The target was a putative anti-sigma-factor antagonist family protein from Alphaproteobacteria.

Target sequence: MSITLSVQSAGNVATVVVRGALTSDTQTAFKQQVEPVLSNPSVSKIKLDFSGLQSIEAASSGMLMFLSATAKSKNKSLGVSNANQQVLAVMHKANLGKVLEIA

Starting nanobody, numbered sequentially along the chain: QVKLEESGGGLVQAGGSLRLSCAASERLSGDPMMAWFRQAPGAEREFVAVIIGEGGNTYYADSVKGRFTISRDNAKVTVYLQMNNLKREDTAVYFCAVMLKDEDDPGSQPKVYWGQGTQVTVSS

A model of the two together, with the target as the first chain:
Amino acid sequence: MSITLSVQSAGNVATVVVRGALTSDTQTAFKQQVEPVLSNPSVSKIKLDFSGLQSIEAASSGMLMFLSATAKSKNKSLGVSNANQQVLAVMHKANLGKVLEIA
Amino acid sequence: QVKLEESGGGLVQAGGSLRLSCAASERLSGDPMMAWFRQAPGAEREFVAVIIGEGGNTYYADSVKGRFTISRDNAKVTVYLQMNNLKREDTAVYFCAVMLKDEDDPGSQPKVYWGQGTQVTVSS
Repeated sequence: MSITLSVQSAGNVATVVVRGALTSDTQTAFKQQVEPVLSNPSVSKIKLDFSGLQSIEAASSGMLMFLSATAKSKNKSLGVSNANQQVLAVMHKANLGKVLEIA
Repeated sequence: QVKLEESGGGLVQAGGSLRLSCAASERLSGDPMMAWFRQAPGAEREFVAVIIGEGGNTYYADSVKGRFTISRDNAKVTVYLQMNNLKREDTAVYFCAVMLKDEDDPGSQPKVYWGQGTQVTVSS
């Protein structure tokens, strides 16, 4: 079980394409790969593209909350797009729409 | 407006413990995300811990994992940070944060409300 991130930057926008699954076993790797984007002073908008994300464990919703809080502390916006139906259901049950922009 | 008030900071010996509290001035609708951040002199504000929901789904910075525990009292809209085995590098101003999306503007990014901060100083 793995997770990989591909980062594409255009101006102040970083698009992070996520592939694999976000689980208790992969969330450390996910955090490590996203951290440079959160710390990049040239980036003010972060778009997580979940088109390749097959699944998310409910327990990993805390990682997305951490990302939202951290981005806001650095004056960056954070959003999610292209999540599949199963991922969206987990995100909505965790009330992530209250703390993230979900397209 | 929501006001957050931290308390429980102070001077403590290395290896000691402190418990920080953060109380909201009013009951918040929904299920807000609550977090602690800290800022050491000359540093950027850094993440410490977050708690989501009443079930205690939590996440911690690596530097504090195993030593700090975040918890909440939903009846009083209060978040706590229990800090054990304190080290000199834990010296900082600690801020609580509450995150909510404005329900009247669903297209907006969530709003973050910050406390004033409470000083924690760890001596040798």

All structures and binding outcomes described here were predicted by computation, and none was measured.

## Round 1

The binder received Met33Val in CDR1, Ile52His in CDR2 and Lys101Gln in CDR3. Met33 had packed against target Met65 and Ala69, and Ile52 against Met65, while Lys101 had hydrogen-bonded to the backbone of target Gly97 and Leu100 and rested on Lys98. Together, the mutations sharply decreased predicted affinity, and the starting design remained the parent. No reliable pose emerged, though both hydrophobic packing and backbone bonding may have suffered.

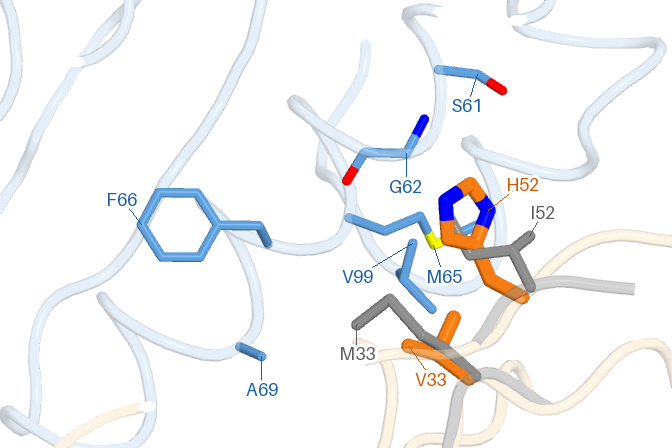
Ile52His and Met33Val are overlaid on the parent's pose near target Met65 and Ala69, with old side chains gray, new ones orange and target residues blue. The close-ups each come from a single predicted structure, whose polar contacts are dashed; some don't hold up in repeat predictions, and the text doesn't count them.

## Round 2

Gly30Tyr, Met99Leu and Lys101Trp were combined. Gly30 in CDR1 had grazed target Lys98, Met99 in CDR3 had lain against target Ala69 and Lys72, and Lys101 had supplied its backbone bonds. The variant was predicted to be a far poorer binder and was discarded. It could not be placed confidently, so the roles of added bulk and lost charge remained unresolved.

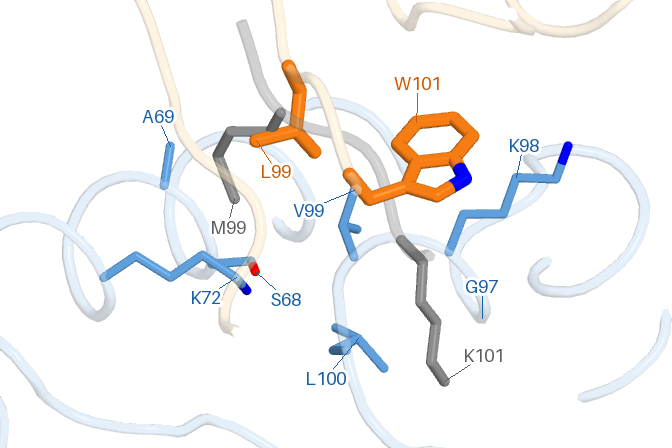
Lys101Trp and Met99Leu are shown near target Ala69, Lys72 and Gly97.

## Round 3

This round introduced Met33Ala, Ile52Ser and Asn57Ser. The first two positions had shared target Met65, whereas Asn57 in CDR2 had no stable partner. The modelled complex bound far less tightly than the parent, which was retained. The pose was uncertain, but smaller side chains plausibly left Met65 without hydrophobic cover.

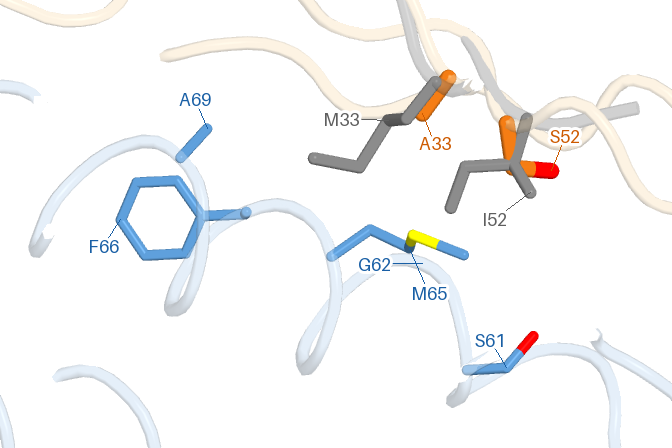
Met33Ala and Ile52Ser are overlaid on the parent's pose beside target Met65 and Ala69.

## Round 4

Met33Leu and Met99Tyr replaced two methionines that both touched Ala69 on a target helix. The pair seemed to hurt predicted binding and was dropped. Without a trustworthy pose, neither leucine's branching nor tyrosine's polar ring could be singled out.

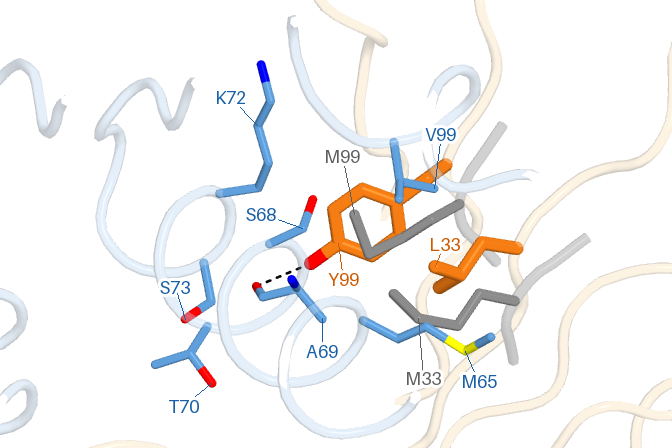
Met99Tyr and Met33Leu are shown with target Met65, Ala69 and Lys72.

## Round 5

Met99Phe alone altered the residue lying against target Ala69 and Lys72. Predicted affinity was gained, and the variant became the parent. Phenylalanine kept the same partners, its flat, nonpolar ring probably covering the alanine and the hydrocarbon stem of the lysine more fully.

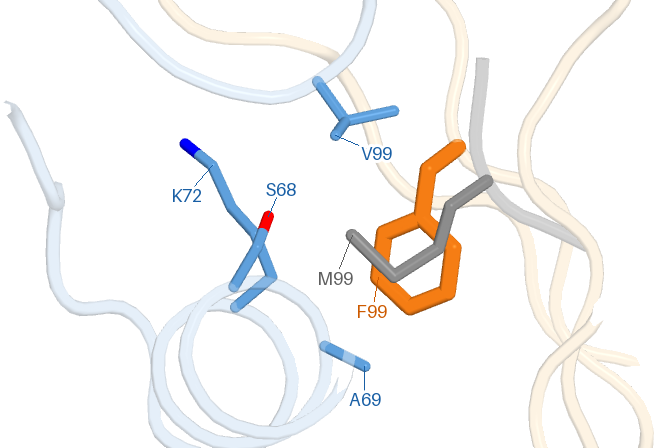
Met99Phe is shown beside target Ala69 and Lys72.

## Round 6

Phe99Val exchanged the ring on target Ala69 and Lys72 for a short, branched side chain. The variant was seemingly a much weaker binder in the model, so Phe99 stayed. No dependable pose was found. Since valine is also nonpolar, the position appeared to require reach as well as hydrophobicity.

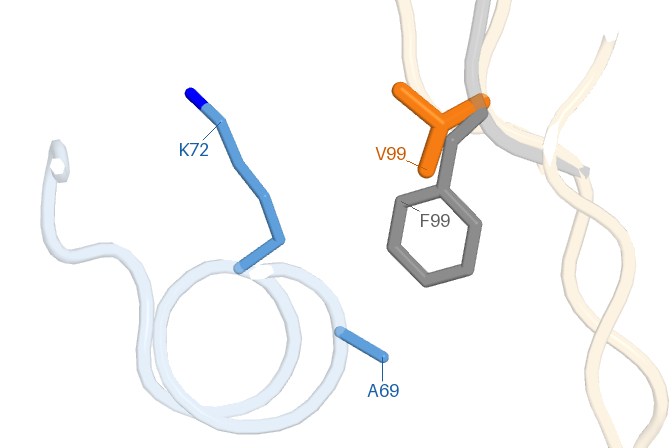
Phe99Val is overlaid on the parent's pose near target Ala69 and Lys72.

## Round 7

Ile52Tyr changed a residue that in this parent touched target Met65, Asn95 and Val99. The mutation decreased predicted affinity and was rejected. Tyrosine hydrogen-bonded to target Ser61 and the Gly62 backbone and packed on Gly62 and Met65, but left Asn95 and Val99. Elsewhere, binder Asp31 traded its salt bridge with target Lys98 for a hydrogen bond to Asn95, binder Asp62 paired with target Lys31, and binder Val50 lost target Met65. The new polar contacts apparently did not repay the displaced packing.

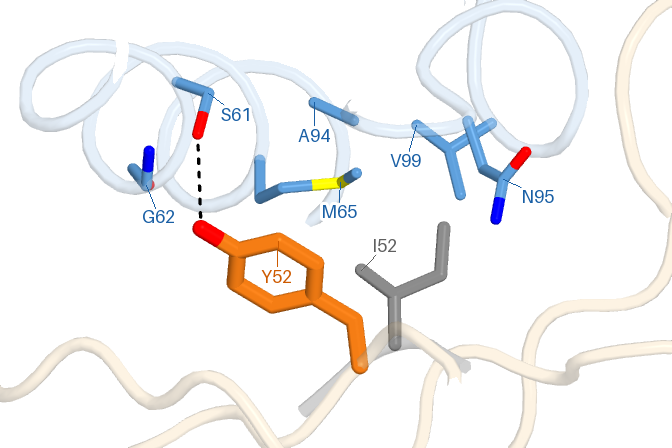
Ile52Tyr is shown among target Ser61, Gly62, Met65 and Val99.

## Round 8

Asn57Leu, Phe99Leu and Val112Trp were made together. Asn57 had rested on target Met65, Phe99 on target Ala69 and Lys72, and Val112 in CDR3 had just brushed Lys72. The combination was predicted to leave a far poorer binder and was set aside. No credible pose resulted; losing the ring at 99 was a plausible but unisolated cause.

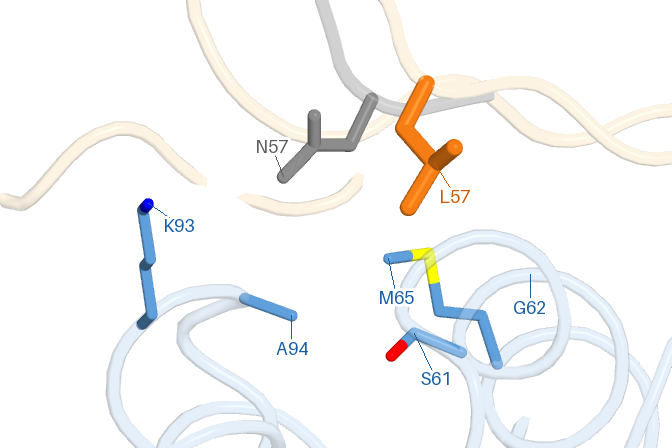
Asn57Leu is shown near target Gly62 and Met65.

## Round 9

CDR3 received Gly107Ser and Pro110Leu. Gly107 had no lasting contact, while Pro110 had packed on target Lys72 and Val99 and hydrogen-bonded to Lys72 through its backbone. The modelled complex bound far more tightly, and this variant became the parent.

Leu110 kept the proline's contacts, and Ser107 made no steady ones. Binder Val112 settled onto target Lys72, although binder Asp31, Phe47 and Gln109 lost target Lys98, Ala69 and Ser77, respectively. Leucine may have filled the space between target Lys72 and Val99 better, but the two mutations were not separated.

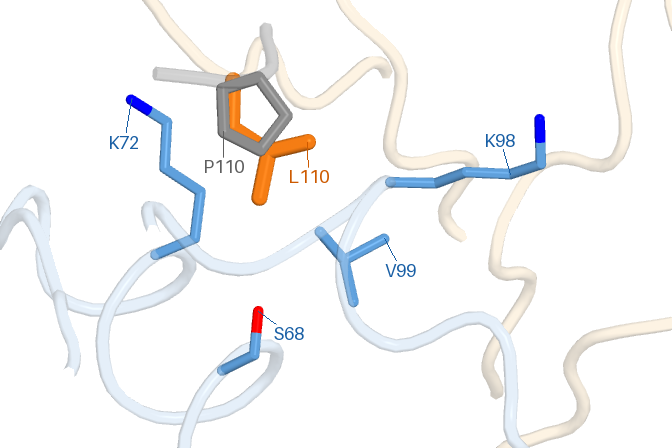
Pro110Leu is shown with target Lys72 and Val99.

## Round 10

Asp105Glu and Val112Ser, both in CDR3, changed a residue without a stable partner and one packed on target Lys72. They seemed to hurt predicted binding and were not kept. Glu105 remained unengaged and Ser112 still touched Lys72. Binder Asp31 regained target Lys98, and binder Lys101 added packing on target Val99 and Leu100, so the contacts did not explain the decline.

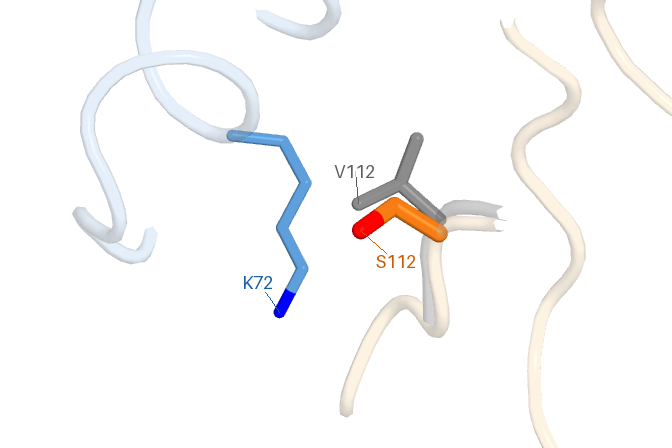
Val112Ser is shown beside target Lys72.

## Round 11

Glu54Ser removed a CDR2 charge that had no consistent target contact. Predicted affinity was essentially neither gained nor lost, and the parent stood. Serine was equally unengaged, consistent with a position outside the main interface.

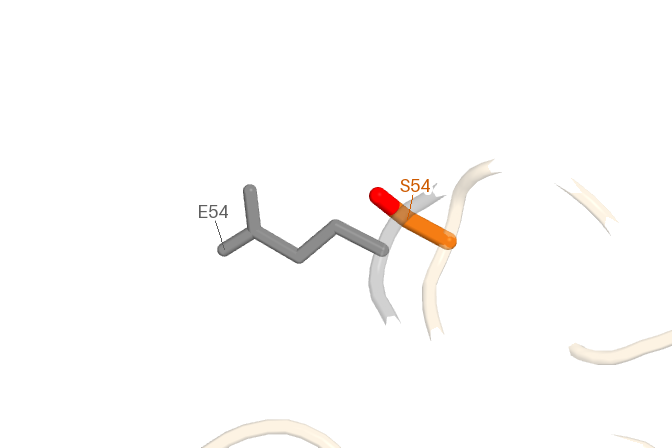
Glu54Ser is shown with no target residue close enough to be drawn.

## Round 12

Ile52Met, Gln109Glu and Val112Ser were combined. Ile52 had touched target Met65, Asn95 and Val99, Gln109 had no steady partner, and Val112 had lain against target Lys72. The variant was seemingly a stronger binder in the model, and all three mutations were carried forward. Each position kept its previous contact pattern, and framework Phe37 additionally reached target Thr70. Flexible methionine may have fitted between target Met65 and Val99 better than isoleucine, although it was not tested alone.

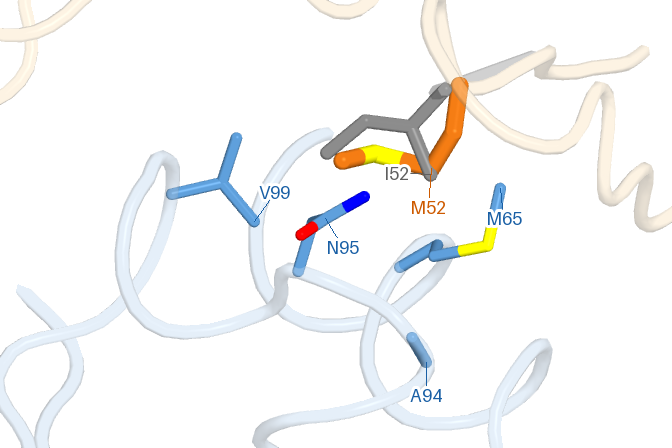
Ile52Met is shown among target Met65, Asn95 and Val99.

## Round 13

CDR3 received Lys101Arg, Lys111Phe and Ser112Asn. Lys101 had bonded to the backbone of target Gly97 and Leu100, Lys111 had skimmed target Lys72, and Ser112 had packed on it. The changes decreased predicted affinity and were discarded. Arginine kept Gly97 and its packing on target Lys98 but lost the Leu100 bond. Phe111 found no stable partner, while Asn112 added a hydrogen bond to the Lys72 backbone. Lysine's compact amino group may suit the two backbone sites better than arginine's broad tip.

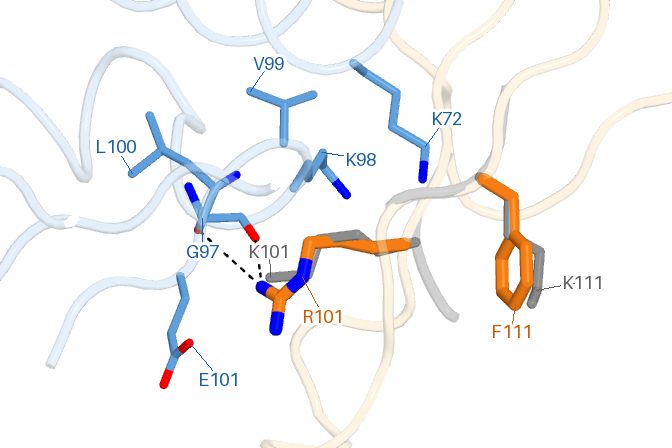
Lys101Arg and Lys111Phe are shown near target Lys72, Gly97 and Leu100.

## Round 14

Glu109Gln restored the original residue at a position with no persistent target contact. It was predicted to leave binding about unchanged, and Glu109 was retained. Glutamine likewise made no steady contact, suggesting that the gain in round 12 owed little to this position.

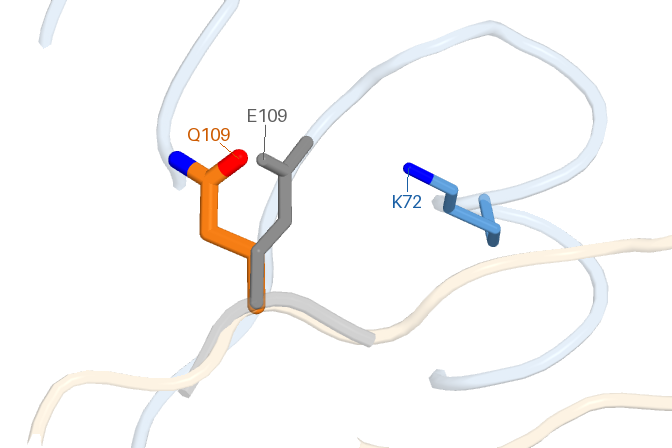
Glu109Gln is shown near target Lys72.

## Round 15

Glu54Gly accompanied Leu110Pro. Glu54 had lightly touched target Asn95 and Lys98, and Leu110 had engaged target Lys72 and Val99. The modelled complex bound far less tightly than the parent, which stayed. Gly54 grazed only Asn95, and proline retained the leucine's partners. Binder Ser112 lost its packing on target Lys72, while binder Glu109 reached target Ser77. Read with rounds 9 and 11, this pointed to Leu110 as important, although glycine could also have loosened CDR2.

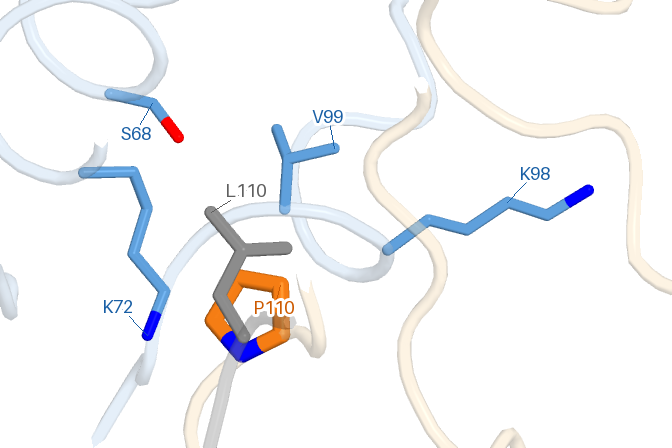
Leu110Pro is shown with target Lys72 and Val99.

## Round 16

This round made Gly30Tyr, Asp31Thr and Ser112Gly. Gly30 had been at the edge of target Lys98, Asp31 had formed a salt bridge with it, and Ser112 had rested on target Lys72. The set seemed to hurt predicted binding severely and was rejected. Neither CDR1 replacement held a contact, and Gly112 scarcely reached Lys72. Weaker engagement of both lysines was a likely contributor, though round 9 had improved despite losing the same salt bridge.

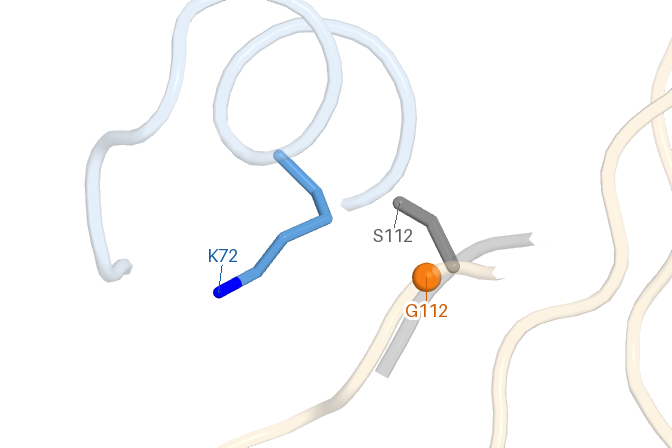
Ser112Gly is shown beside target Lys72.

## Round 17

Lys101Tyr was paired with Glu109Gln. Lys101 had bonded to target Gly97 and Leu100 and packed on Lys98, while Glu109 had no regular partner. Predicted affinity was lost, and the parent was kept. Tyrosine made neither backbone bond and only brushed Lys98; Gln109 remained unengaged. Because Glu109Gln alone had been neutral, the loss probably arose from removing the lysine's charged hydrogen-bond donor.

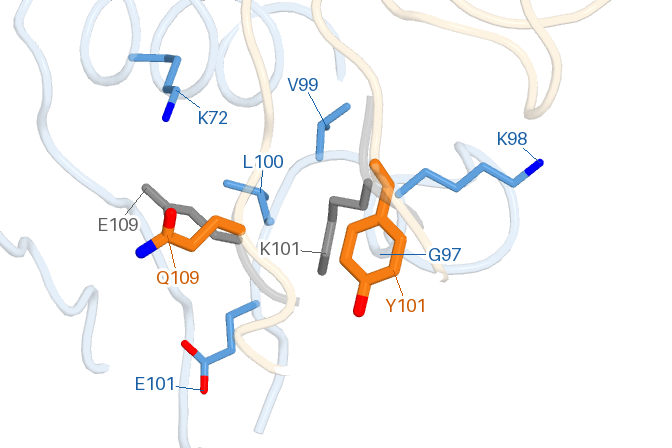
Lys101Tyr and Glu109Gln are shown near target Lys72, Gly97, Lys98 and Leu100.

## Round 18

Glu54Asp, Leu110Met and Ser112Thr were introduced together. Glu54 had grazed target Asn95 and Lys98, Leu110 had lain on target Lys72 and Val99, and Ser112 on Lys72. The variant was seemingly a much weaker binder in the model and was dropped. Asp54 packed against and hydrogen-bonded to Asn95, and Met110 kept the leucine's contacts, but Thr112 almost lost Lys72. Binder Lys101 also lost its packing on target Lys98 and its bond to Leu100, suggesting that these modest substitutions had shifted CDR3.

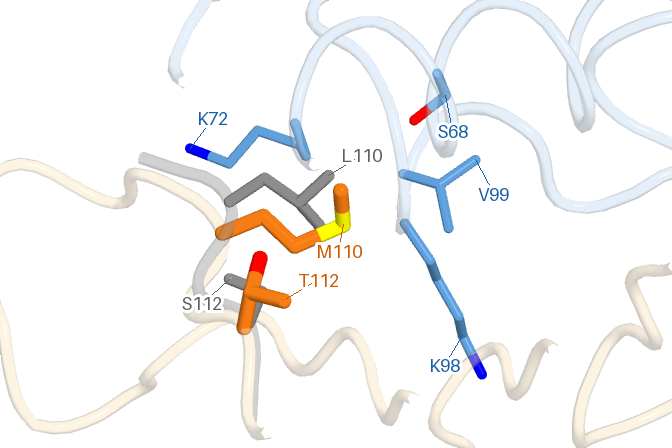
Leu110Met and Ser112Thr are shown with target Lys72 and Val99.

## Round 19

Asn57Ser changed a residue on target Met65, and Leu110His one on target Lys72 and Val99. The pair sharply decreased predicted affinity and was not adopted. Both positions kept their packing partners, but His110 bonded to the backbone of target Lys98 and gave up the bond to Lys72. Binder Met33, Phe47 and Glu103 gained target Ser68, Ala69 and Lys98, respectively, yet binder Lys101 lost both backbone bonds and its packing. The polar histidine may have displaced this anchor.

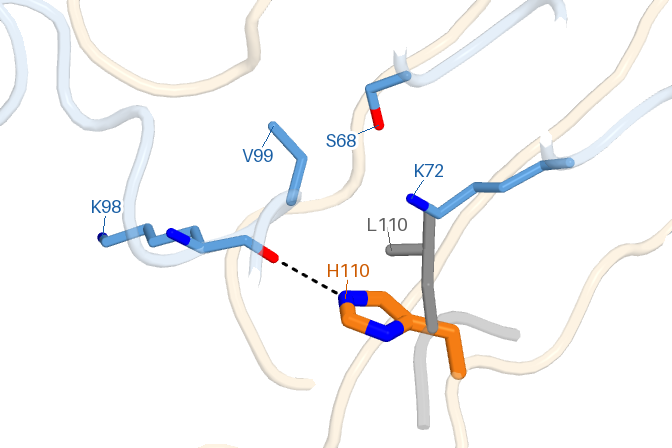
Leu110His is shown near target Lys72, Lys98 and Val99.

## The resulting design

The best design was the round 12 variant, which carried Ile52Met, Met99Phe, Gly107Ser, Gln109Glu, Pro110Leu and Val112Ser. It had a confidently modelled interface and was predicted to bind far better than the starting nanobody.

Final sequence: QVKLEESGGGLVQAGGSLRLSCAASERLSGDPMMAWFRQAPGAEREFVAVIMGEGGNTYYADSVKGRFTISRDNAKVTVYLQMNNLKREDTAVYFCAVFLKDEDDPSSELKSYWGQGTQVTVSS

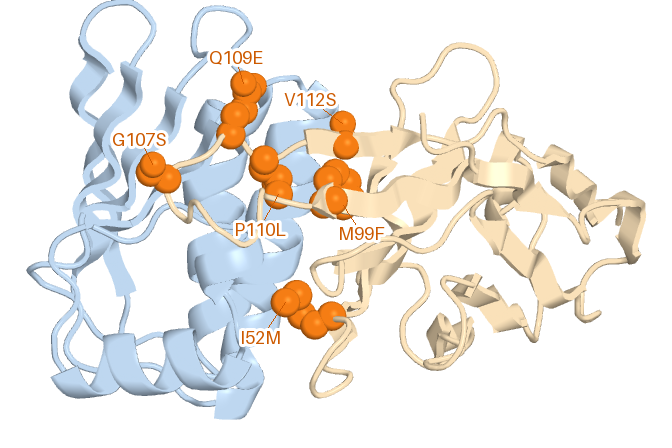
The final complex is shown with the target pale blue, the binder pale orange and side chains that differ from the start as orange spheres.

## What the target asks of a binder

The predictions favored nonpolar cover for the target's helical surface around Met65, Ala69, Val99 and the stem of Lys72. On the binder, this meant phenylalanine at 99, the only gain from a single mutation, along with leucine at 110 and methionines at 33 and 52, whose evidence came from combined changes. Binder Val50 and Asn57 bordered target Met65, and serine sufficed at binder position 112 against Lys72.

The favored polar anchor was binder Lys101, bonded to the backbone of target Gly97 and Leu100. Binder Asp31 and Glu44 formed salt bridges with target Lys98 and Lys74. Glu44 was never varied, nor were the binder aromatics Phe37, Phe47, Tyr59 and Trp114, which lined the target from Gly62 to Ser73.

The predictions disfavored a short side chain at binder position 99, tyrosine at 52, and combinations that shrank Met33 or replaced Lys101 or Leu110. Serine at 54 and glutamine at 109 were tolerated. Added hydrogen bonds did not improve predicted binding when existing packing or the Lys101 anchor was lost alongside them.